Interviewer: What is the target?

Designer: A MoaD/ThiS family protein from an unclassified Chloroflexota bacterium, possibly just one domain of it.

Interviewer: Here is the target sequence: MIFHMTKEDVVHLTVEFTGIAKDIAGQKEILIEMASEDTYHHVVSRLAELYPNLVNILIAPDKKNFLSSNLFIINDEMTEPIFIMDKHPRDGDRLTLLSVMTGG

And the starting nanobody, numbered sequentially along its chain: QVQLQESGGGLVQPGGSLRLSCAASGFSVSDLGVGWFRQAPGKEREFVAASYWRLGTTNYADSVKGRFTISTDNAKNTVYLQMNSLNSGDTAVYYCAAWYIFKDPFGDKVMKFYWGQGTQVTVSS

Predicted structure:
């Protein structure tokens, strides 16, 4: 049980699943704890640990990146599709895993 | 339907400035996420800047923050990237992009993403 978090210790993230990710995970969302120094690569790795069946479907075999057909969006903000995986999530962020269609 | 056409690339000396334009058709630049990406030879395409007019929000990659400015002209339906203090690390093909989120027939959120053809920026002495 975490009584409280210091600003250097952990961040709390909500990860929301959509589409086939929701079916594989068996739930709409999950609350996870990450270290304050963790990047979005580490979030992907944690999801691969929690949901191994996402690997090779939405998560690349390296377990650090999504396949190019998927990305996180942060707090439903249009200007923060996560293209820079070396950035750090912030305490209280809501990360939504979306499928990406390209076209024309 | 949706089309994006970049222009304004070219050769520029280190420390110089350049403004890229992206003429949009098939949508209003005020309705979608719009932005710029770049790809240097042998590297993955990387994010540069994004804007969403309806909320007045912008975002920049750390490597360009303070030097580059994204803006839009809604009357001309055009997205701009003002690039100042250019250095050799900024040499790349620059792509305009637009995106939006919609719900698919099953009610799930999906992102739709559109790319321009790219314009070359070369920073060389």
């Amino acid at each position: 049980m975490i009584f409280h978090m210091t600003k250097e210790d952990v961040v709390h993230l909500t990860v929301e699943f959509t589409g086939i990710a929701k079916d594989i995970a068996g739930q709409k969302e999950i609350l996870i704890e990450m270290a304050s120094e963790d990047t979005y690569h580490h979030v992907v790795s944690r999801l691969a640990e929690l949901y191994p069946n996402l690997v090779n479907i939405l998560i690349a075999p390296d377990k650090k990146n999504f396949l190019s057909s998927n990305l996180f969006i942060i707090n439903d903000e249009m200007t923060e599709p996560i293209f820079i995986m070396d950035k750090h999530p912030r305490d209280g962020d809501r990360l939504t895993l979306l499928s990406v269609m390209t076209g024309g | 339907q949706v089309q994006l056409q970049e222009s304004g690339g070219g050769l520029v000396q280190p420390g110089g400035s350049l403004r890229l334009s992206c003429a949009a058709s098939g949508f209003s630049v005020s309705d979608l996420g719009v932005g710029w990406f770049r790809q240097a030879p042998g590297k993955e395409r990387e994010f540069v800047a994004a804007s969403y007019w309806r909320l007045g929000t912008t975002n920049y990659a750390d490597s360009v923050k303070g030097r580059f400015t994204i803006s839009t002209d809604n009357a001309k339906n055009t997205v701009y990237l003002q690039m100042n203090s250019l250095n050799s690390g900024d040499t790349a093909v620059y792509y305009c992009a637009a995106w939006y989120i919609f719900k698919d027939p099953f009610g799930d959120k999906v992102m739709k993403f559109y790319w321009g053809q790219g314009t070359q920026v070369t920073v060389s002495s």

Where does it sit?

Designer: Its CDR3 runs along the target's last strand, Leu98 to Thr102, and also reaches Thr18, Gly19 and Lys22. CDR2 and the framework meet the target's loop around Met78 and Phe83. All structures and changes in binding here are computed predictions, unconfirmed by measurement.

Interviewer: The first step is Phe113→Met, in the binder's CDR3. What happens?

Designer: It scores above the start and becomes the running best. Methionine keeps the contact with the target's Phe83 and the backbone hydrogen bonds to Met101 and Gly103, and adds Val100. Its flexible chain probably fits this hydrophobic patch better, though CDR2 loses some contact with Thr79.

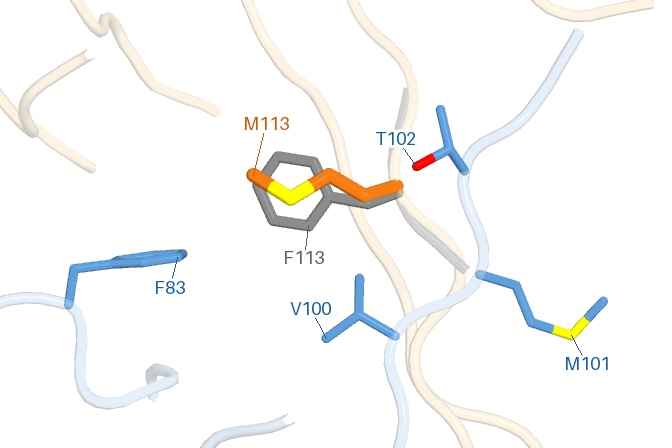
Phe113→Met near Phe83, Val100 and Met101, with the old side chain gray, the new one orange and target residues blue. Here and below, any dashes link polar atoms that lie close in one sampled model; a bond that most other predictions lack is treated as absent in the text.

Interviewer: What about Tyr52→Asn + Met111→Ile, in CDR2 and CDR3?

Designer: The pair scores level with the running best and is not kept. Asparagine gives up tyrosine's contact with the target's Met78. Isoleucine preserves methionine's backbone bonds and hydrophobic contacts with Leu71, Pro81 and Val100, adding Leu98.

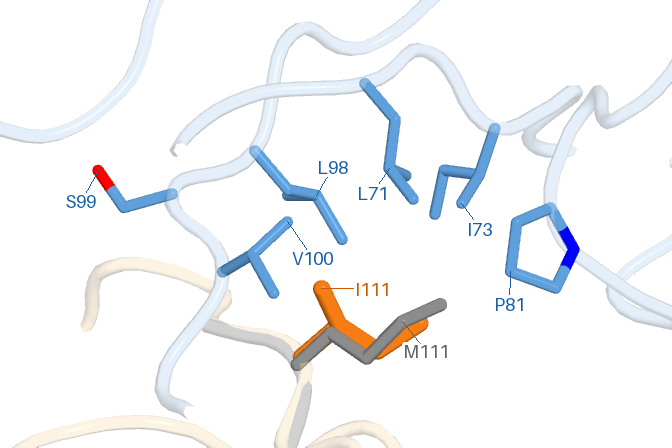
Met111→Ile among the target's Leu71, Pro81, Leu98 and Val100.

Interviewer: And Asp31→Tyr + Asp108→Tyr, in CDR1 and CDR3?

Designer: That scores below the running best. Asp31 only grazed the target, but Asp108 formed a salt bridge with Lys22 and a hydrogen bond to Gly19's backbone. Tyr108 rests on Thr18 and Gly19 and makes neither bond, which is the likelier cause.

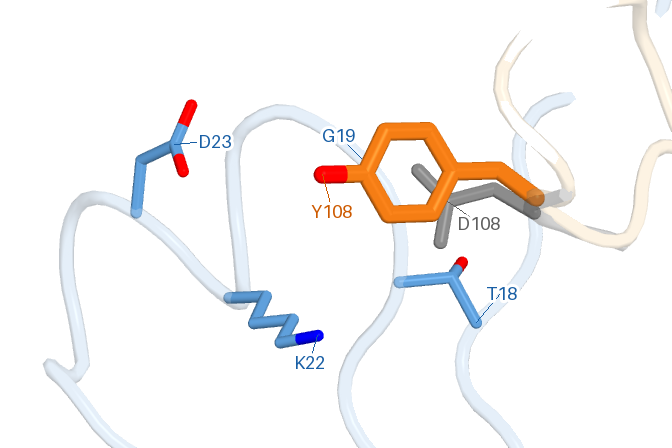
Asp108→Tyr beside the target's Thr18, Gly19 and Lys22.

Interviewer: How does Tyr52→Phe fare alone?

Designer: It ties, so tyrosine stays. The ring trades the target's Met78 for Glu80 and Pro81, and the hydroxyl appears dispensable.

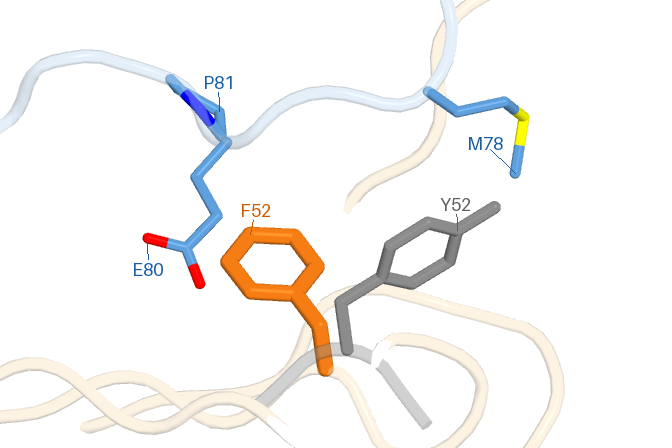
Tyr52→Phe near the target's Met78, Glu80 and Pro81.

Interviewer: What does Val110→Trp + Met111→Ser do in CDR3?

Designer: The score hardly moves, and neither swap is kept. Tryptophan extends valine's contact with the target's Met101 to Ser99 and Val100. Serine loses methionine's hydrophobic contacts and touches Leu98 instead, but retains the backbone bonds to Ser99 and Met101. A gain and a loss may be cancelling.

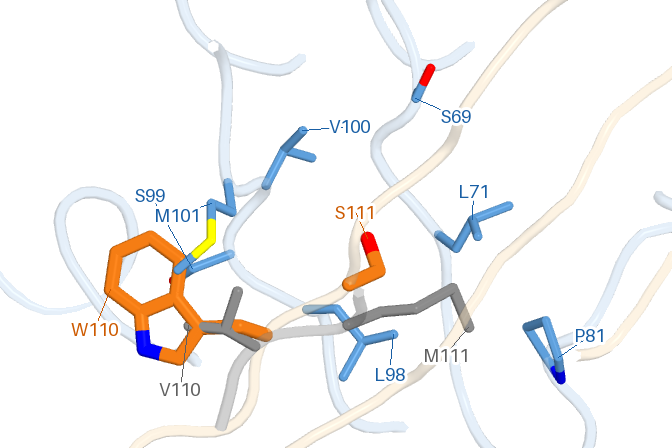
Val110→Trp + Met111→Ser along the target's Leu98 to Met101.

Interviewer: Suppose we take Tyr52→Phe + Asp108→Ala?

Designer: The design scores below the running best. Phe52 lies against the target's Thr79, Glu80 and Pro81, and was neutral alone. Suspicion therefore falls on alanine, which cannot bond to Lys22 or Gly19 through its side chain.

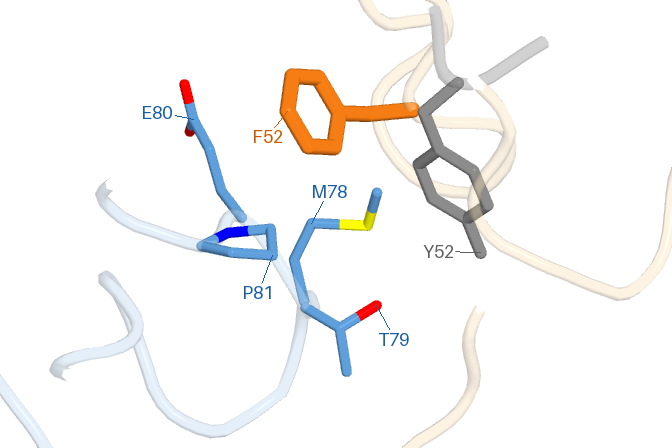
Tyr52→Phe beside the target's Met78, Thr79, Glu80 and Pro81.

Interviewer: And Thr57→Ser + Val110→Leu, in CDR2 and CDR3?

Designer: They score about even with the running best, which stands. Serine drops a marginal contact with the target's Glu80, while leucine leans on Ser99 where valine met Met101. Neither position seems demanding.

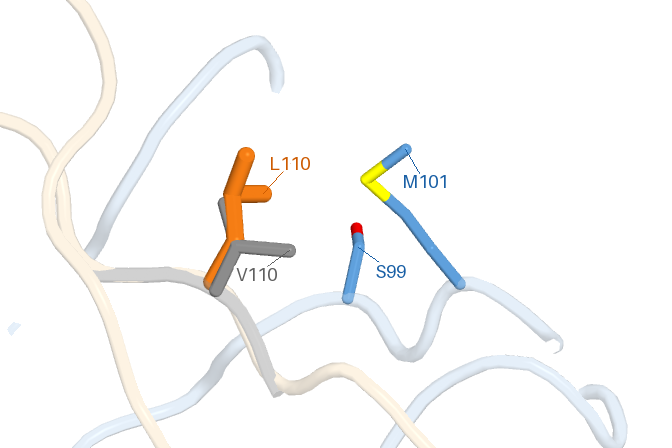
Val110→Leu near the target's Ser99 and Met101.

Interviewer: What comes of Met113→Tyr?

Designer: It scores far below the running best. Tyrosine still contacts the target's Phe83 and Val100, but the backbone bonds to Met101 and Gly103 disappear. Phenylalanine kept those bonds, so the added hydroxyl may be what pushes the backbone out of place.

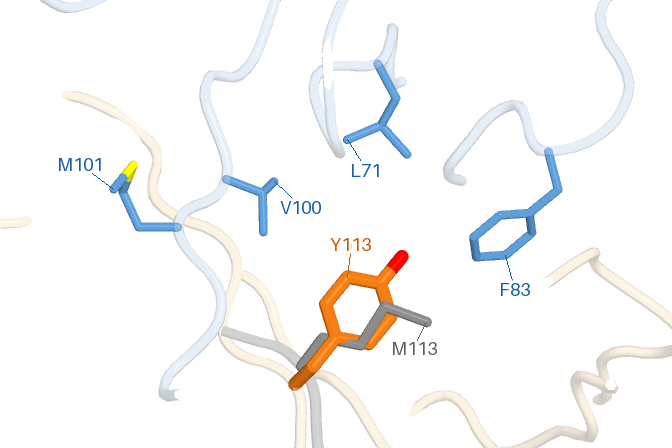
Met113→Tyr near the target's Phe83, Val100 and Met101.

Interviewer: How about Asp108→Ser + Tyr114→Phe, both in CDR3?

Designer: This pair scores below the running best. Either ring at 114 rests on the target's Gly103. Serine preserves the hydrogen bond to Gly19 but loses Thr18 and the Lys22 salt bridge, suggesting that a hydrogen bond cannot replace the charge.

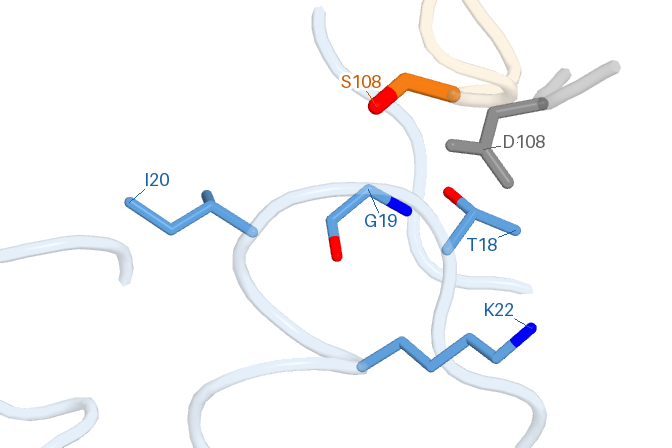
Asp108→Ser beside the target's Thr18, Gly19 and Lys22.

Interviewer: What happens with Met111→Ala?

Designer: It scores on a par with the running best, and methionine stays. Alanine loses the target's Leu71 and Pro81 but keeps Val100 and both backbone bonds. Those bonds survive with isoleucine and serine too, so the backbone seems to matter most here.

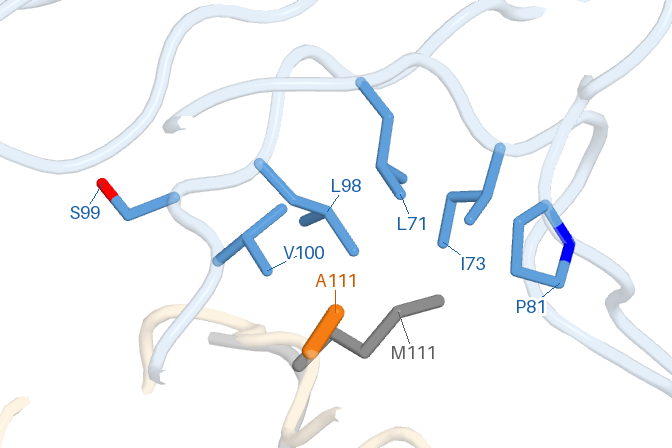
Met111→Ala among the target's Leu71, Pro81 and Val100.

Interviewer: And Asp108→Tyr + Met113→Thr?

Designer: Together they score far below the running best. No reliable pose emerges, so the new contacts are unknown. The swaps remove the charge facing the target's Lys22 and the long side chain against Phe83 and Val100, but their effects cannot be separated.

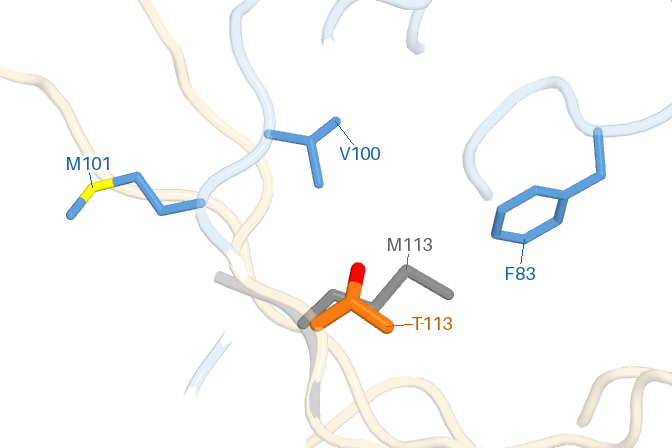
Met113→Thr laid onto the earlier design's pose, near the target's Phe83, Val100 and Met101.

Interviewer: What about Asp108→Gly by itself?

Designer: Glycine scores below aspartate. It only brushes the target's Thr18 and Gly19, with the salt bridge and hydrogen bond gone. This single swap shows that losing Asp108 is enough to weaken predicted binding.

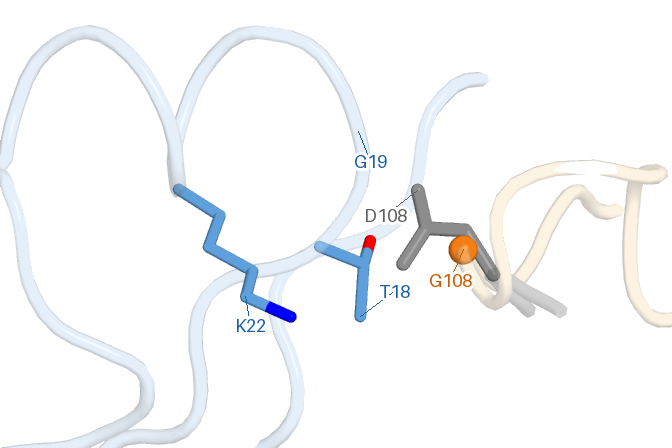
Asp108→Gly near the target's Thr18, Gly19 and Lys22.

Interviewer: How does Thr57→Ala + Lys112→Ile turn out, in CDR2 and CDR3?

Designer: It scores far above the running best and takes its place. Ala57 grazes the target's Met78 instead of Glu80. Isoleucine contacts Met101 as lysine did, but is uncharged and favors a strand shape, which may suit this stretch. Elsewhere, the binder's Leu55 gains Met78, Met111 gains Phe83 and Lys109 hydrogen-bonds to Asn75, while Phe102 loses Met101. Neither swap can take sole credit.

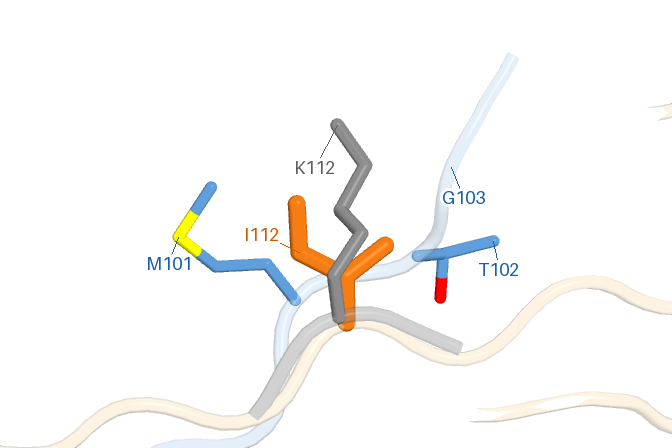
Lys112→Ile beside the target's Met101, Thr102 and Gly103.

Interviewer: And Tyr52→Phe + Ile101→Tyr, in CDR2 and CDR3?

Designer: They score level with the new running best and are not kept. Phe52 adds the target's Met78. Tyr101 retains Ile73 and Thr79, adding Leu98 and a hydrogen bond to Thr79's backbone, while the binder's Lys109 loses its bond to Asn75. The extra contacts bring no net predicted gain.

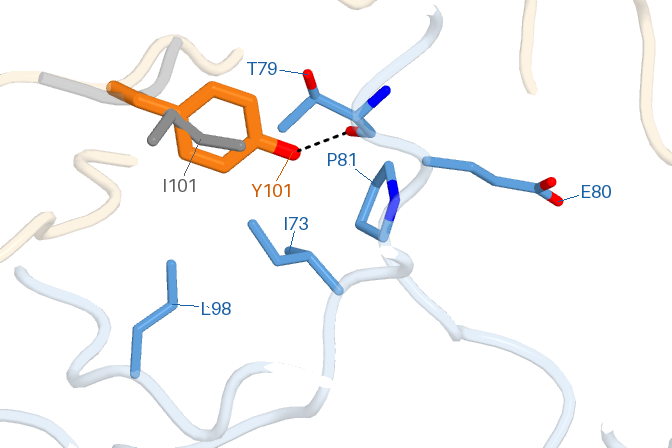
Ile101→Tyr near the target's Ile73, Thr79 and Leu98.

Interviewer: What does Tyr52→Asn + Ile112→Gln give?

Designer: A design that scores below the running best. Asparagine loses the ring's packing against the target's Glu80 and Pro81. Glutamine adds hydrogen bonds to the backbone of Met101 and Gly103, yet Lys109 loses Asn75 and Met111 loses Phe83. Asn52 was tolerated in an earlier pair, which hints that 112 prefers a hydrophobic residue.

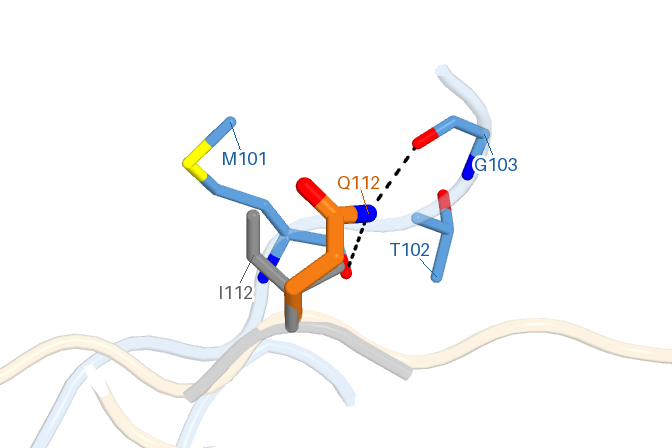
Ile112→Gln beside the target's Met101, Thr102 and Gly103.

Interviewer: And Ser30→Arg + Leu55→Tyr, in CDR1 and CDR2?

Designer: This scores above the running best, and both swaps are kept. Position 30 makes no stable contact before or after. Tyrosine keeps leucine's contact with the target's Met78, lies against Glu77 and hydrogen-bonds to its backbone. That makes Tyr55 the likelier contributor, though it is never tested alone.

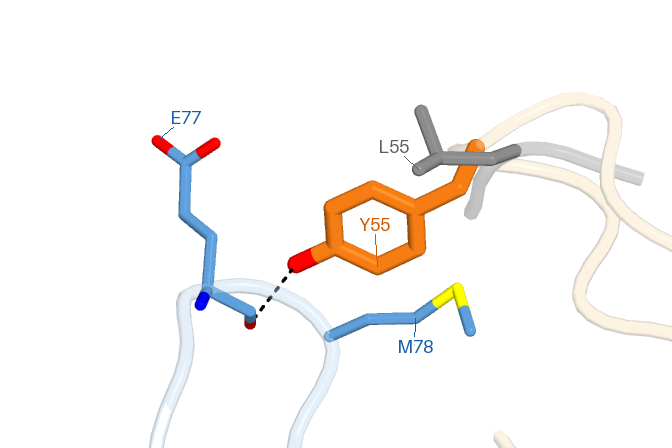
Leu55→Tyr beside the target's Glu77 and Met78.

Interviewer: Which design is best overall?

Designer: The one carrying Ser30→Arg + Leu55→Tyr + Thr57→Ala + Lys112→Ile + Phe113→Met. It scores far above the start, with a confidently predicted interface. Its sequence is: QVQLQESGGGLVQPGGSLRLSCAASGFSVRDLGVGWFRQAPGKEREFVAASYWRYGATNYADSVKGRFTISTDNAKNTVYLQMNSLNSGDTAVYYCAAWYIFKDPFGDKVMIMYWGQGTQVTVSS

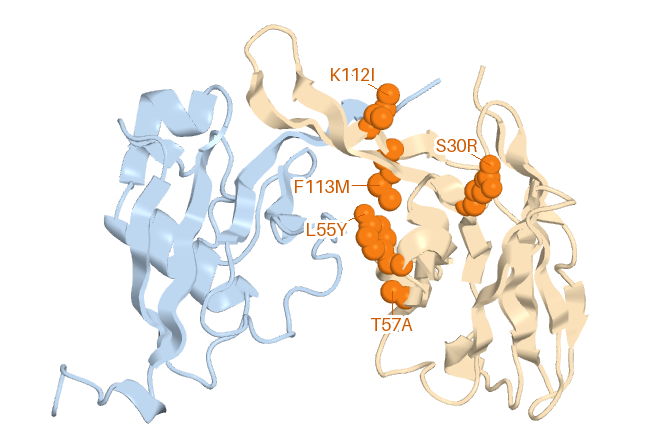
The final complex, with the target pale blue, the binder pale orange and the changed side chains as orange spheres.

Interviewer: So what does this target want from a binder?

Designer: The predictions favor a CDR3 whose backbone pairs with the target's Ser99, Met101 and Gly103 through binder positions 111 and 113. They favor methionine at 113 against Phe83, aspartate at 108 facing Lys22 and Gly19, and probably a hydrophobic residue such as isoleucine at 112.

In CDR2, tyrosine at 55 and alanine at 57 appear to suit the target's Glu77 and Met78, although each arrives with another swap. The binder's Phe37, Phe47 and Trp99 cover Phe83 and its neighbors, but are never varied. Side chains at 52, 101, 110 and 111 look more forgiving.

The predictions argue against removing the charge at 108, putting tyrosine at 113 and, less certainly, using threonine at 113 or a polar residue at 112.